The target is DNA-directed RNA polymerase subunit H from Archaea.

Target sequence: MSKKTTDETLTHELIPPHVVLSAEQKAKVLEKYRATETQFPKILATDPALRGLDAKAGDLIQIKRKDFTGEYHYYRMVARDD

Starting nanobody, numbered sequentially along the chain: QVQLQESGGGLVQAGGSLRLSCAASGNLVSLINMGWYRQAPGKEREFVAAIIMDGSTKYADSVKGRFTISRDNAKNTVYLQMNSLKPEDTAVYYCASLDYDYWGQGTQVTVSS

Modelled complex:
């Protein structure tokens, strides 16, 4: 566990926003980075960060990170659990 | 699962240069925000440099102007060019993802005066 315990009184930055991209948005990301679905890091549909988002296998998740290195997006592909 | 392997560490005199390499397997480095961290004996691990998916870079103030992070997507490798090395740069250097729990095993850099 990192030093996140002192952050319990802070904003939602401690749980970065996760957005399930539409099929069109996913296609644009794949094109921008010249990537296939299998080349992305994975996230399980059951991951607590996806709670309430109705994410399904094959969805591309966009995540906003903000910390000492700056503010940027990164991505995970929803994997099948088995 | 991404595996990261650092190389290029060693002993160098102050003022010298080294280039560290971080070879990745499993995922493309172009799809991961990547960074270098270092840890000297008795100190906490600290951020050194990052390269973002869009190609932008960030550096710790202590290394800015001396270190350059770069990426070679064809070799699936991230580099850290370290110039004008100082004894205080002595540490184990780790390649890591910024956003995931992917870490290399580290490579020792020792800068003698």
């Amino acid at each position: 566990m990192s030093k996140k315990t002192t952050d319990e009184t802070l904003t939602h930055e401690l749980i970065p926003p996760h957005v399930v991209l539409s099929a069109e948005q996913k296609a644009k990301v794949l094109e921008k980075y010249r990537a296939t679905e299998t080349q992305f890091p994975k996230i399980l549909a059951t991951d607590p960060a996806l709670r309430g988002l109705d994410a399904k296998a094959g969805d591309l998740i966009q995540i906003k990170r903000k910390d000492f290195t700056g503010e940027y997006h990164y991505y995970r592909m929803v994997a099948r659990d088995d | 699962q991404v595996q990261l392997q650092e190389s290029g560490g060693g002993l160098v005199q102050a003022g010298g240069s080294l280039r560290l390499s971080c070879a990745a397997s499993g995922n493309l480095v172009s799809l991961i925000n990547m960074g270098w961290y270092r840890q000297a004996p008795g100190k906490e691990r600290e951020f050194v440099a990052a390269i973002i998916m869009d190609g932008s870079t960030k550096y710790a103030d202590s290394v800015k102007g001396r270190f350059t992070i770069s990426r070679d997507n064809a070799k699936n490798t991230v580099y850290l060019q370290m110039n004008s090395l100082k004894p205080e740069d002595t540490a184990v250097y780790y390649c890591a993802s910024l956003d995931y729990d992917y870490w290399g095993q580290g490579t020792q850099v020792t800068v003698s005066s």

All structures and binding effects described here are computed predictions, not laboratory measurements.

The first mutant combines L31F and M53Y. The binder's Leu31, in CDR1, rests against target Tyr33, Ala35, Gln39 and Phe40, while its Met53, in CDR2, lies against Tyr33 and Tyr75. Predicted affinity decreases sharply, and no reliable pose emerges. Two new rings may crowd the area around target Tyr33, though neither can be blamed individually.

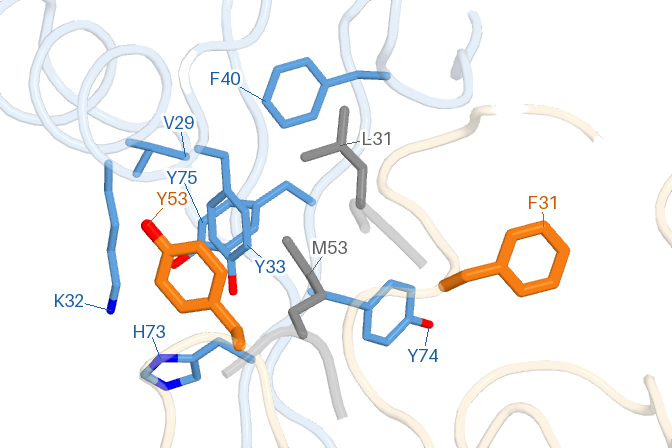
L31F and M53Y near target Tyr33, Phe40 and Tyr75, with old side chains in gray, new ones in orange and target residues in blue. In every panel, a dashed line is a polar contact in that particular model; the description keeps to bonds found in a majority of the models.

Next come S30L and I52W. Binder Ser30, in CDR1, only grazes target Tyr33, and Ile52, in CDR2, packs against target Tyr72. The pair is predicted to diminish binding severely. The complex cannot be modelled with confidence; tryptophan may be too large beside Tyr72, but Leu30 could also contribute.

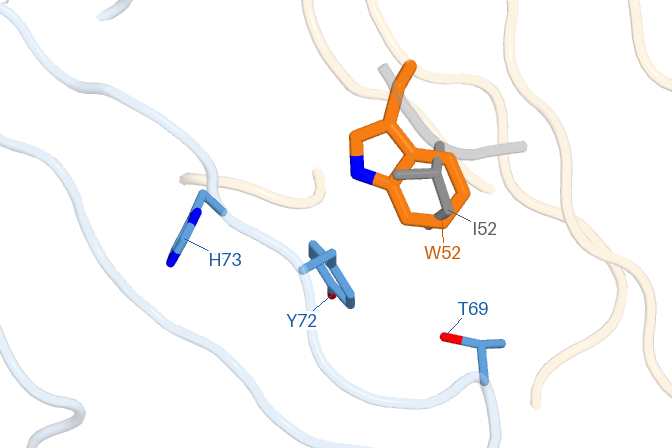
I52W beside target Thr69, Tyr72 and His73.

L98R changes a CDR3 leucine that leans on target Tyr72 and hydrogen-bonds to Arg65 through its own backbone. Predicted affinity is essentially unchanged, so the starting design remains the running best. The arginine forms a salt bridge with target Asp67 and hydrogen bonds with Thr69 and Tyr72, while binder Ile32 loses contact with target Pro41. The polar gains may simply offset the lost packing.

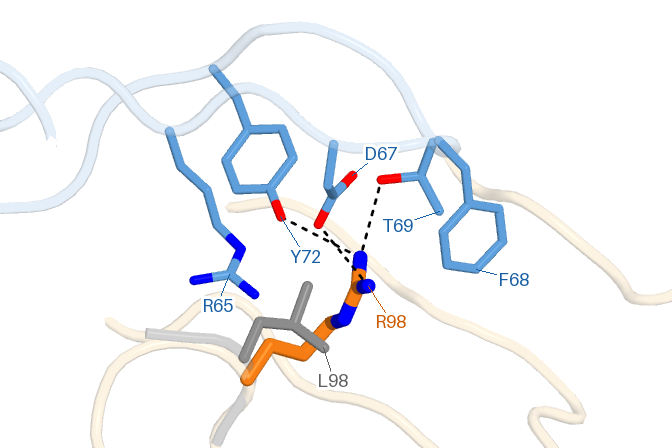
L98R among target Arg65, Asp67, Thr69 and Tyr72.

L98D replaces the same leucine, next to target Arg65 and Tyr72, with a short acidic side chain. Predicted affinity decreases steeply, leaving no dependable pose. Aspartate plausibly gives up the packing on Tyr72 and brings a negative charge too near target Asp67.

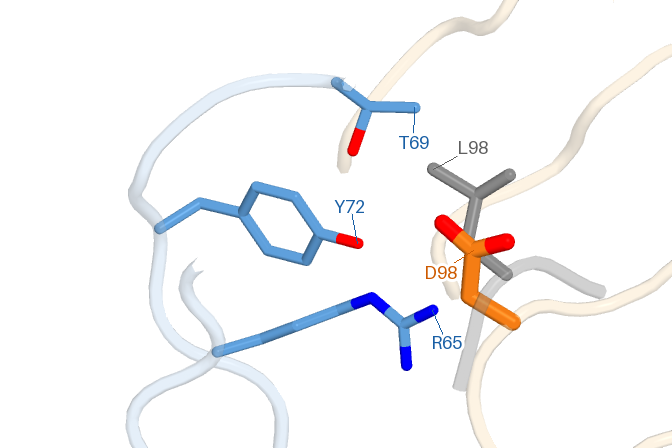
L98D laid onto the earlier design's pose, with target Arg65, Thr69 and Tyr72.

I52N puts an amide in place of the binder isoleucine that contacts target Tyr72. This is predicted to diminish binding greatly. The mutant has no convincing pose, which suggests that the tyrosine ring needs a nonpolar partner here.

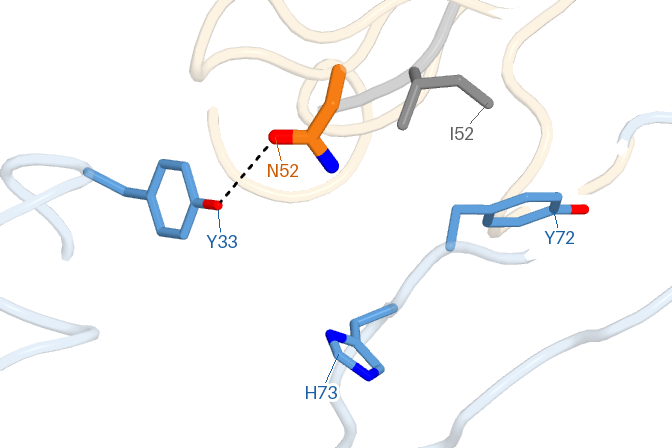
I52N near target Tyr33, Tyr72 and His73.

L28P and L98Y are tested together. Binder Leu28, in CDR1, touches target Gln39, and Leu98 contacts Arg65 and Tyr72. Predicted affinity increases, and this mutant becomes the running best. Pro28 keeps the Gln39 contact, while Tyr98 packs against Tyr72 and hydrogen-bonds to target Asp67 and Thr69. Tyrosine may succeed by combining packing with polar reach, and proline may stiffen CDR1, but their contributions cannot be separated.

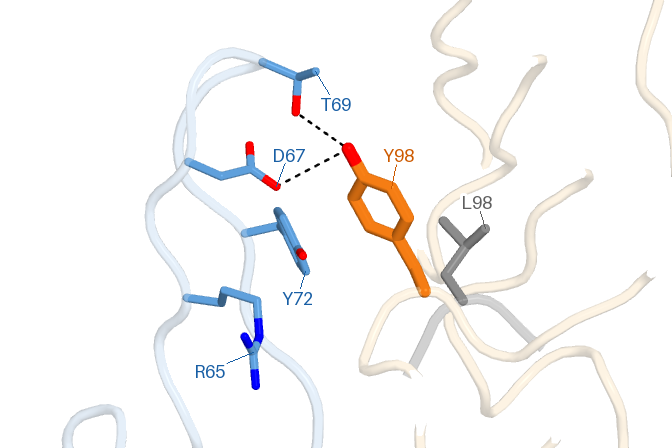
L98Y with target Arg65, Asp67, Thr69 and Tyr72.

On this new background, L31T shortens the binder leucine that spans target Tyr33, Ala35, Gln39 and Phe40. The mutation is predicted to diminish binding. Threonine still touches Gln39 and Phe40 and adds a hydrogen bond to the Gln39 backbone, but no longer reaches Tyr33 or Ala35. One polar bond apparently cannot replace that hydrophobic coverage.

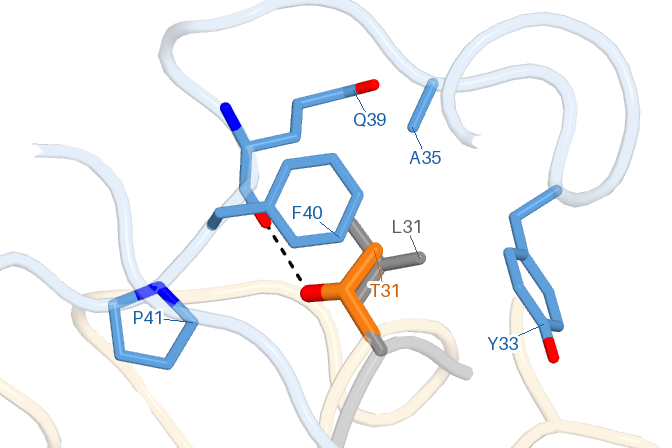
L31T facing target Tyr33, Ala35, Gln39 and Phe40.

The next mutant carries M53P and D99P. In the running best, Met53 contacts target Tyr33, Tyr74 and Tyr75, while Asp99, in CDR3, lies against Tyr74 and forms a salt bridge with Arg76. Predicted affinity decreases. The binder shifts, with Pro53 retaining only Tyr33 and Pro99 just brushing Arg65. Despite some new contacts elsewhere, the salt bridges from binder Asp99 and Asp101 to target Arg76 disappear. Lost reach, lost charge or constrained loops could each be responsible.

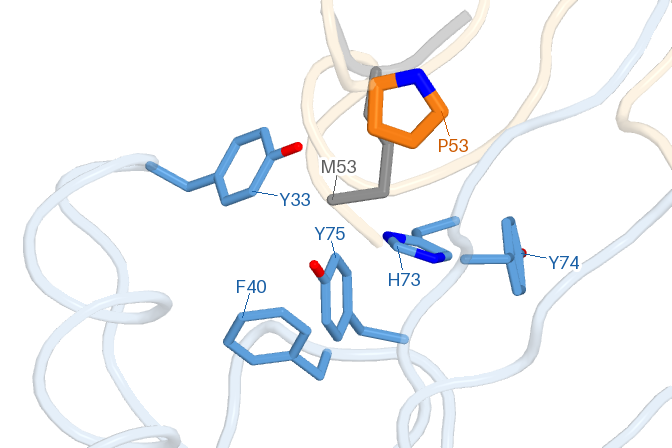
M53P near target Tyr33, Tyr74 and Tyr75.

M53H alone replaces the binder methionine lying against target Tyr33, Tyr74 and Tyr75. Here predicted affinity decreases sharply. Histidine keeps all three contacts and adds hydrogen bonds to Tyr33 and the backbone of target His73, but the pose moves. Binder Tyr98 loses its bonds to Asp67 and Thr69, and Asp99 trades Arg76 for Arg65. A rigid polar ring may fit this site only by displacing the rest of the binder.

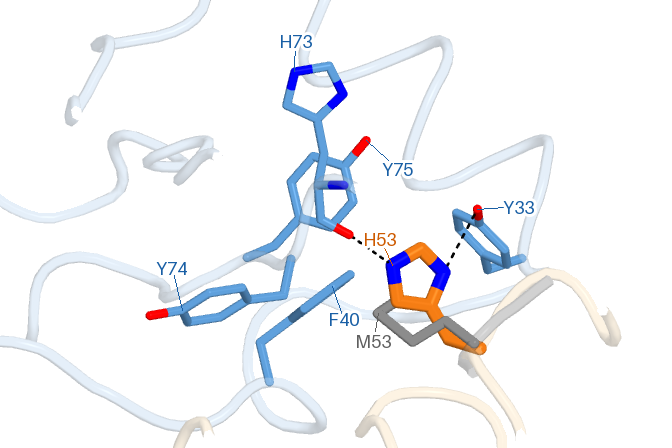
M53H among target Tyr33, His73, Tyr74 and Tyr75.

S30K lengthens a binder serine that has no consistent target contact in the running best. It is predicted to boost binding and is carried forward. Lys30 hydrogen-bonds to the backbone of target Tyr33 and Arg34, although binder Ile32 loses its packing on Pro41. The lysine probably reaches carbonyl oxygens at the end of a helix, a favorable setting for a positive charge.

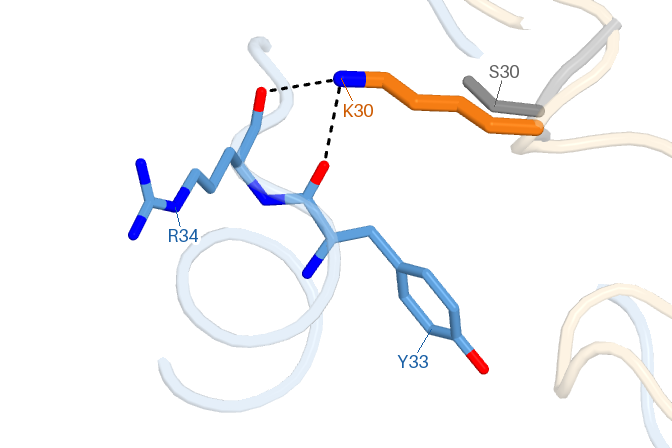
S30K beside target Tyr33 and Arg34.

K58R alters a CDR2 lysine that rests on target Thr69 and hydrogen-bonds to its backbone. Predicted affinity holds about level, and Lys58 stays. Arginine preserves both interactions and adds another hydrogen bond to Thr69, while binder Asn27 loses one to the backbone of target Phe40. Either long, basic side chain seems adequate.

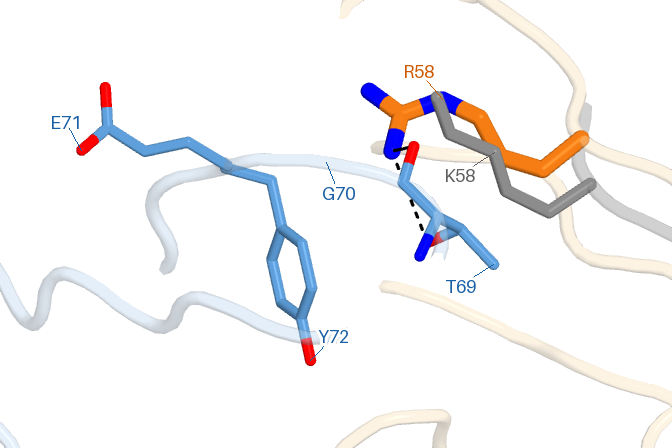
K58R near target Thr69, Gly70, Glu71 and Tyr72.

With L31M, the binder leucine against target Tyr33, Ala35, Gln39 and Phe40 becomes an unbranched hydrophobic residue. The swap is predicted to diminish binding substantially. Methionine touches the same residues, so the contacts do not explain the loss. Leucine's branched, less flexible shape may matter.

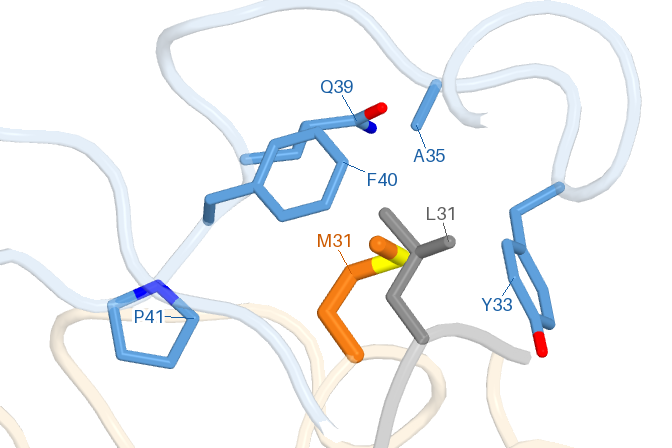
L31M against target Tyr33, Ala35, Gln39 and Phe40.

I32L moves the branch point of a CDR1 side chain that now makes only glancing contact with target Pro41. Predicted affinity increases, giving a new running best. Leu32 packs against Pro41, binder Tyr100 gains contact with Pro41 and Tyr74, and Asp99 settles against Arg65. Better seating around Pro41 seems to outweigh the loss of the Asn27 bond to Phe40, the Met53 contact with Tyr74 and the Tyr98 bond to Asp67.

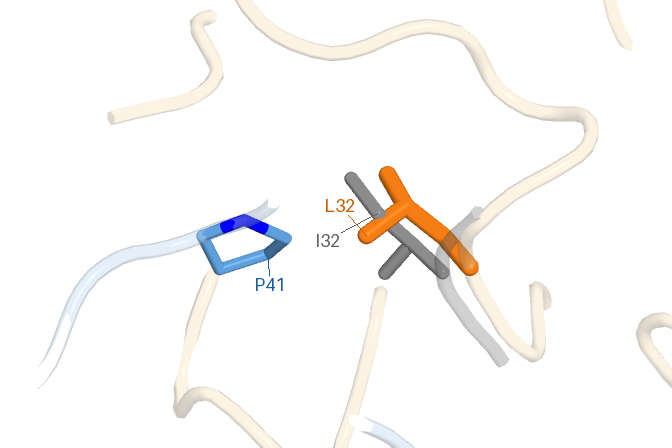
I32L next to target Pro41.

L31A is then paired with Y98W. Binder Leu31 covers target Tyr33, Ala35, Gln39 and Phe40, and Tyr98 now lies against Arg65. Together the mutations are predicted to diminish binding. Ala31 reaches only Phe40, whereas Trp98 keeps the Arg65 contact and hydrogen-bonds to Tyr72. Binder Lys30 also loses its bond to the Tyr33 backbone. The smaller residue at 31 is the likelier cause, given the other substitutions there, but tryptophan is not tested alone.

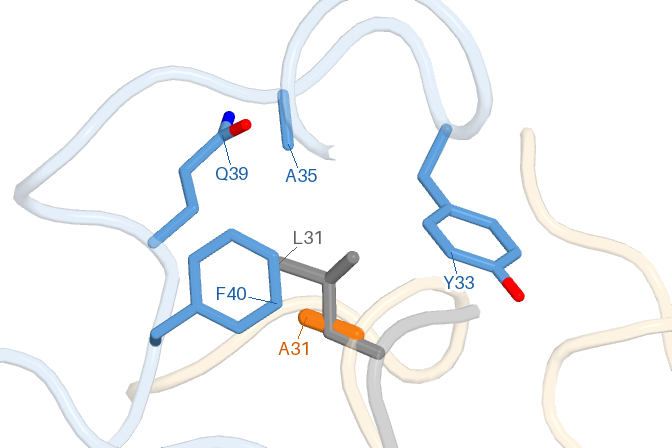
L31A opposite target Tyr33, Ala35, Gln39 and Phe40.

D99A removes a binder carboxylate that, in the running best, forms a salt bridge with target Arg65 and a hydrogen bond with Tyr72; the residue also packs against both and against Tyr74. Predicted affinity decreases. Alanine retains only the Tyr74 contact, and a new contact between binder Tyr37 and target Phe68 does not compensate. The acid probably matters because it balances a nearby target arginine.

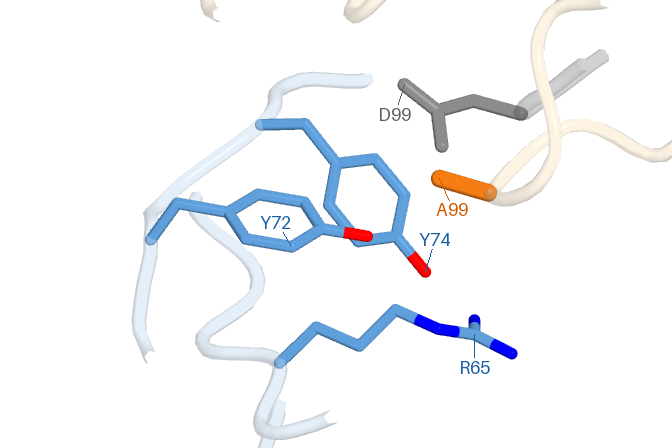
D99A with target Arg65, Tyr72 and Tyr74.

K30S and Y98L restore two starting residues. Binder Lys30 bonds to the backbone of target Tyr33 and Arg34, and Tyr98 packs against Arg65. The reversal is predicted to diminish binding. Ser30 merely skims Tyr33, Leu98 makes a backbone hydrogen bond to Arg65, and binder Asp99 loses its packing on that arginine. This agrees with the earlier gain from lysine alone, but leaves the share due to Tyr98 uncertain.

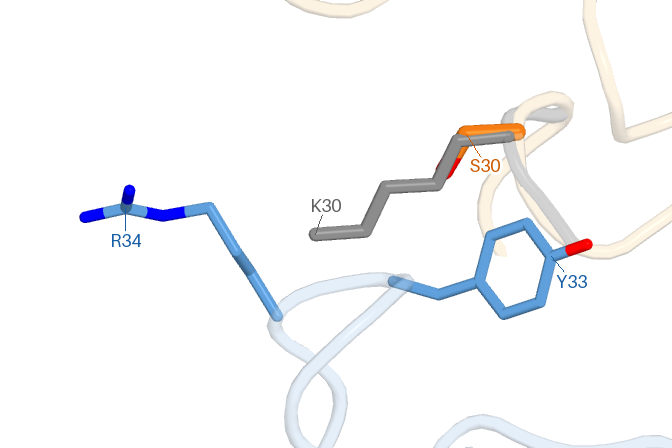
K30S near target Tyr33 and Arg34.

The best design overall is the one reached with I32L, carrying L28P, S30K, I32L and L98Y. Its modelled interface is confident, and its predicted affinity increases greatly over the start.

Final sequence: QVQLQESGGGLVQAGGSLRLSCAASGNPVKLLNMGWYRQAPGKEREFVAAIIMDGSTKYADSVKGRFTISRDNAKNTVYLQMNSLKPEDTAVYYCASYDYDYWGQGTQVTVSS

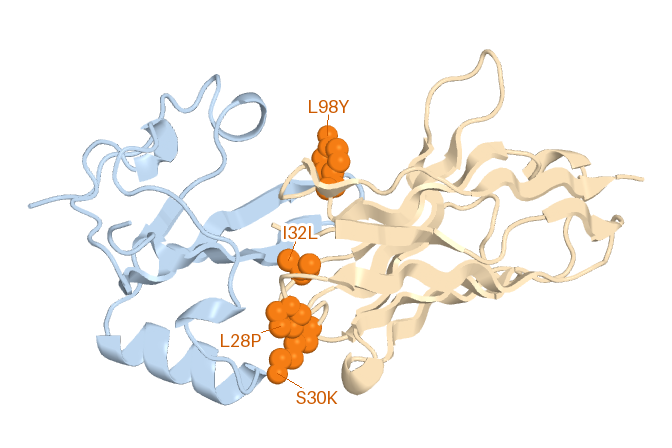
The final complex, with the target in pale blue, the binder in pale orange and the mutated side chains as orange spheres.

Against this target, the predictions favor closely fitting nonpolar side chains with a few well-placed charges. In the binder's CDR1, they favor Leu31 against target Tyr33, Ala35, Gln39 and Phe40, Leu32 against Pro41, and Lys30 reaching the backbone of Tyr33 and Arg34. In CDR2, they favor Ile52 on target Tyr72 and flexible Met53 against Tyr33 and Tyr75, with lysine or arginine at 58 beside Thr69. In CDR3, they favor acidic Asp99 by target Arg65 and Tyr98 alongside it, although Tyr98 and Pro28 show a gain only as a pair. Binder Asn27, Asn33 and Tyr100 hydrogen-bond to the target backbone, and framework Phe47 meets Phe68, but these positions remain untested.

The predictions argue against replacing Leu31, even with methionine, and against asparagine at 52, histidine at 53, aspartate at 98 or removing the charge at 99. Larger rings at 31, 52 and 53 and prolines at 53 and 99 also fare poorly, though only in combinations. Extra hydrogen bonds bring no predicted benefit when they cost packing or move the binder from its pose.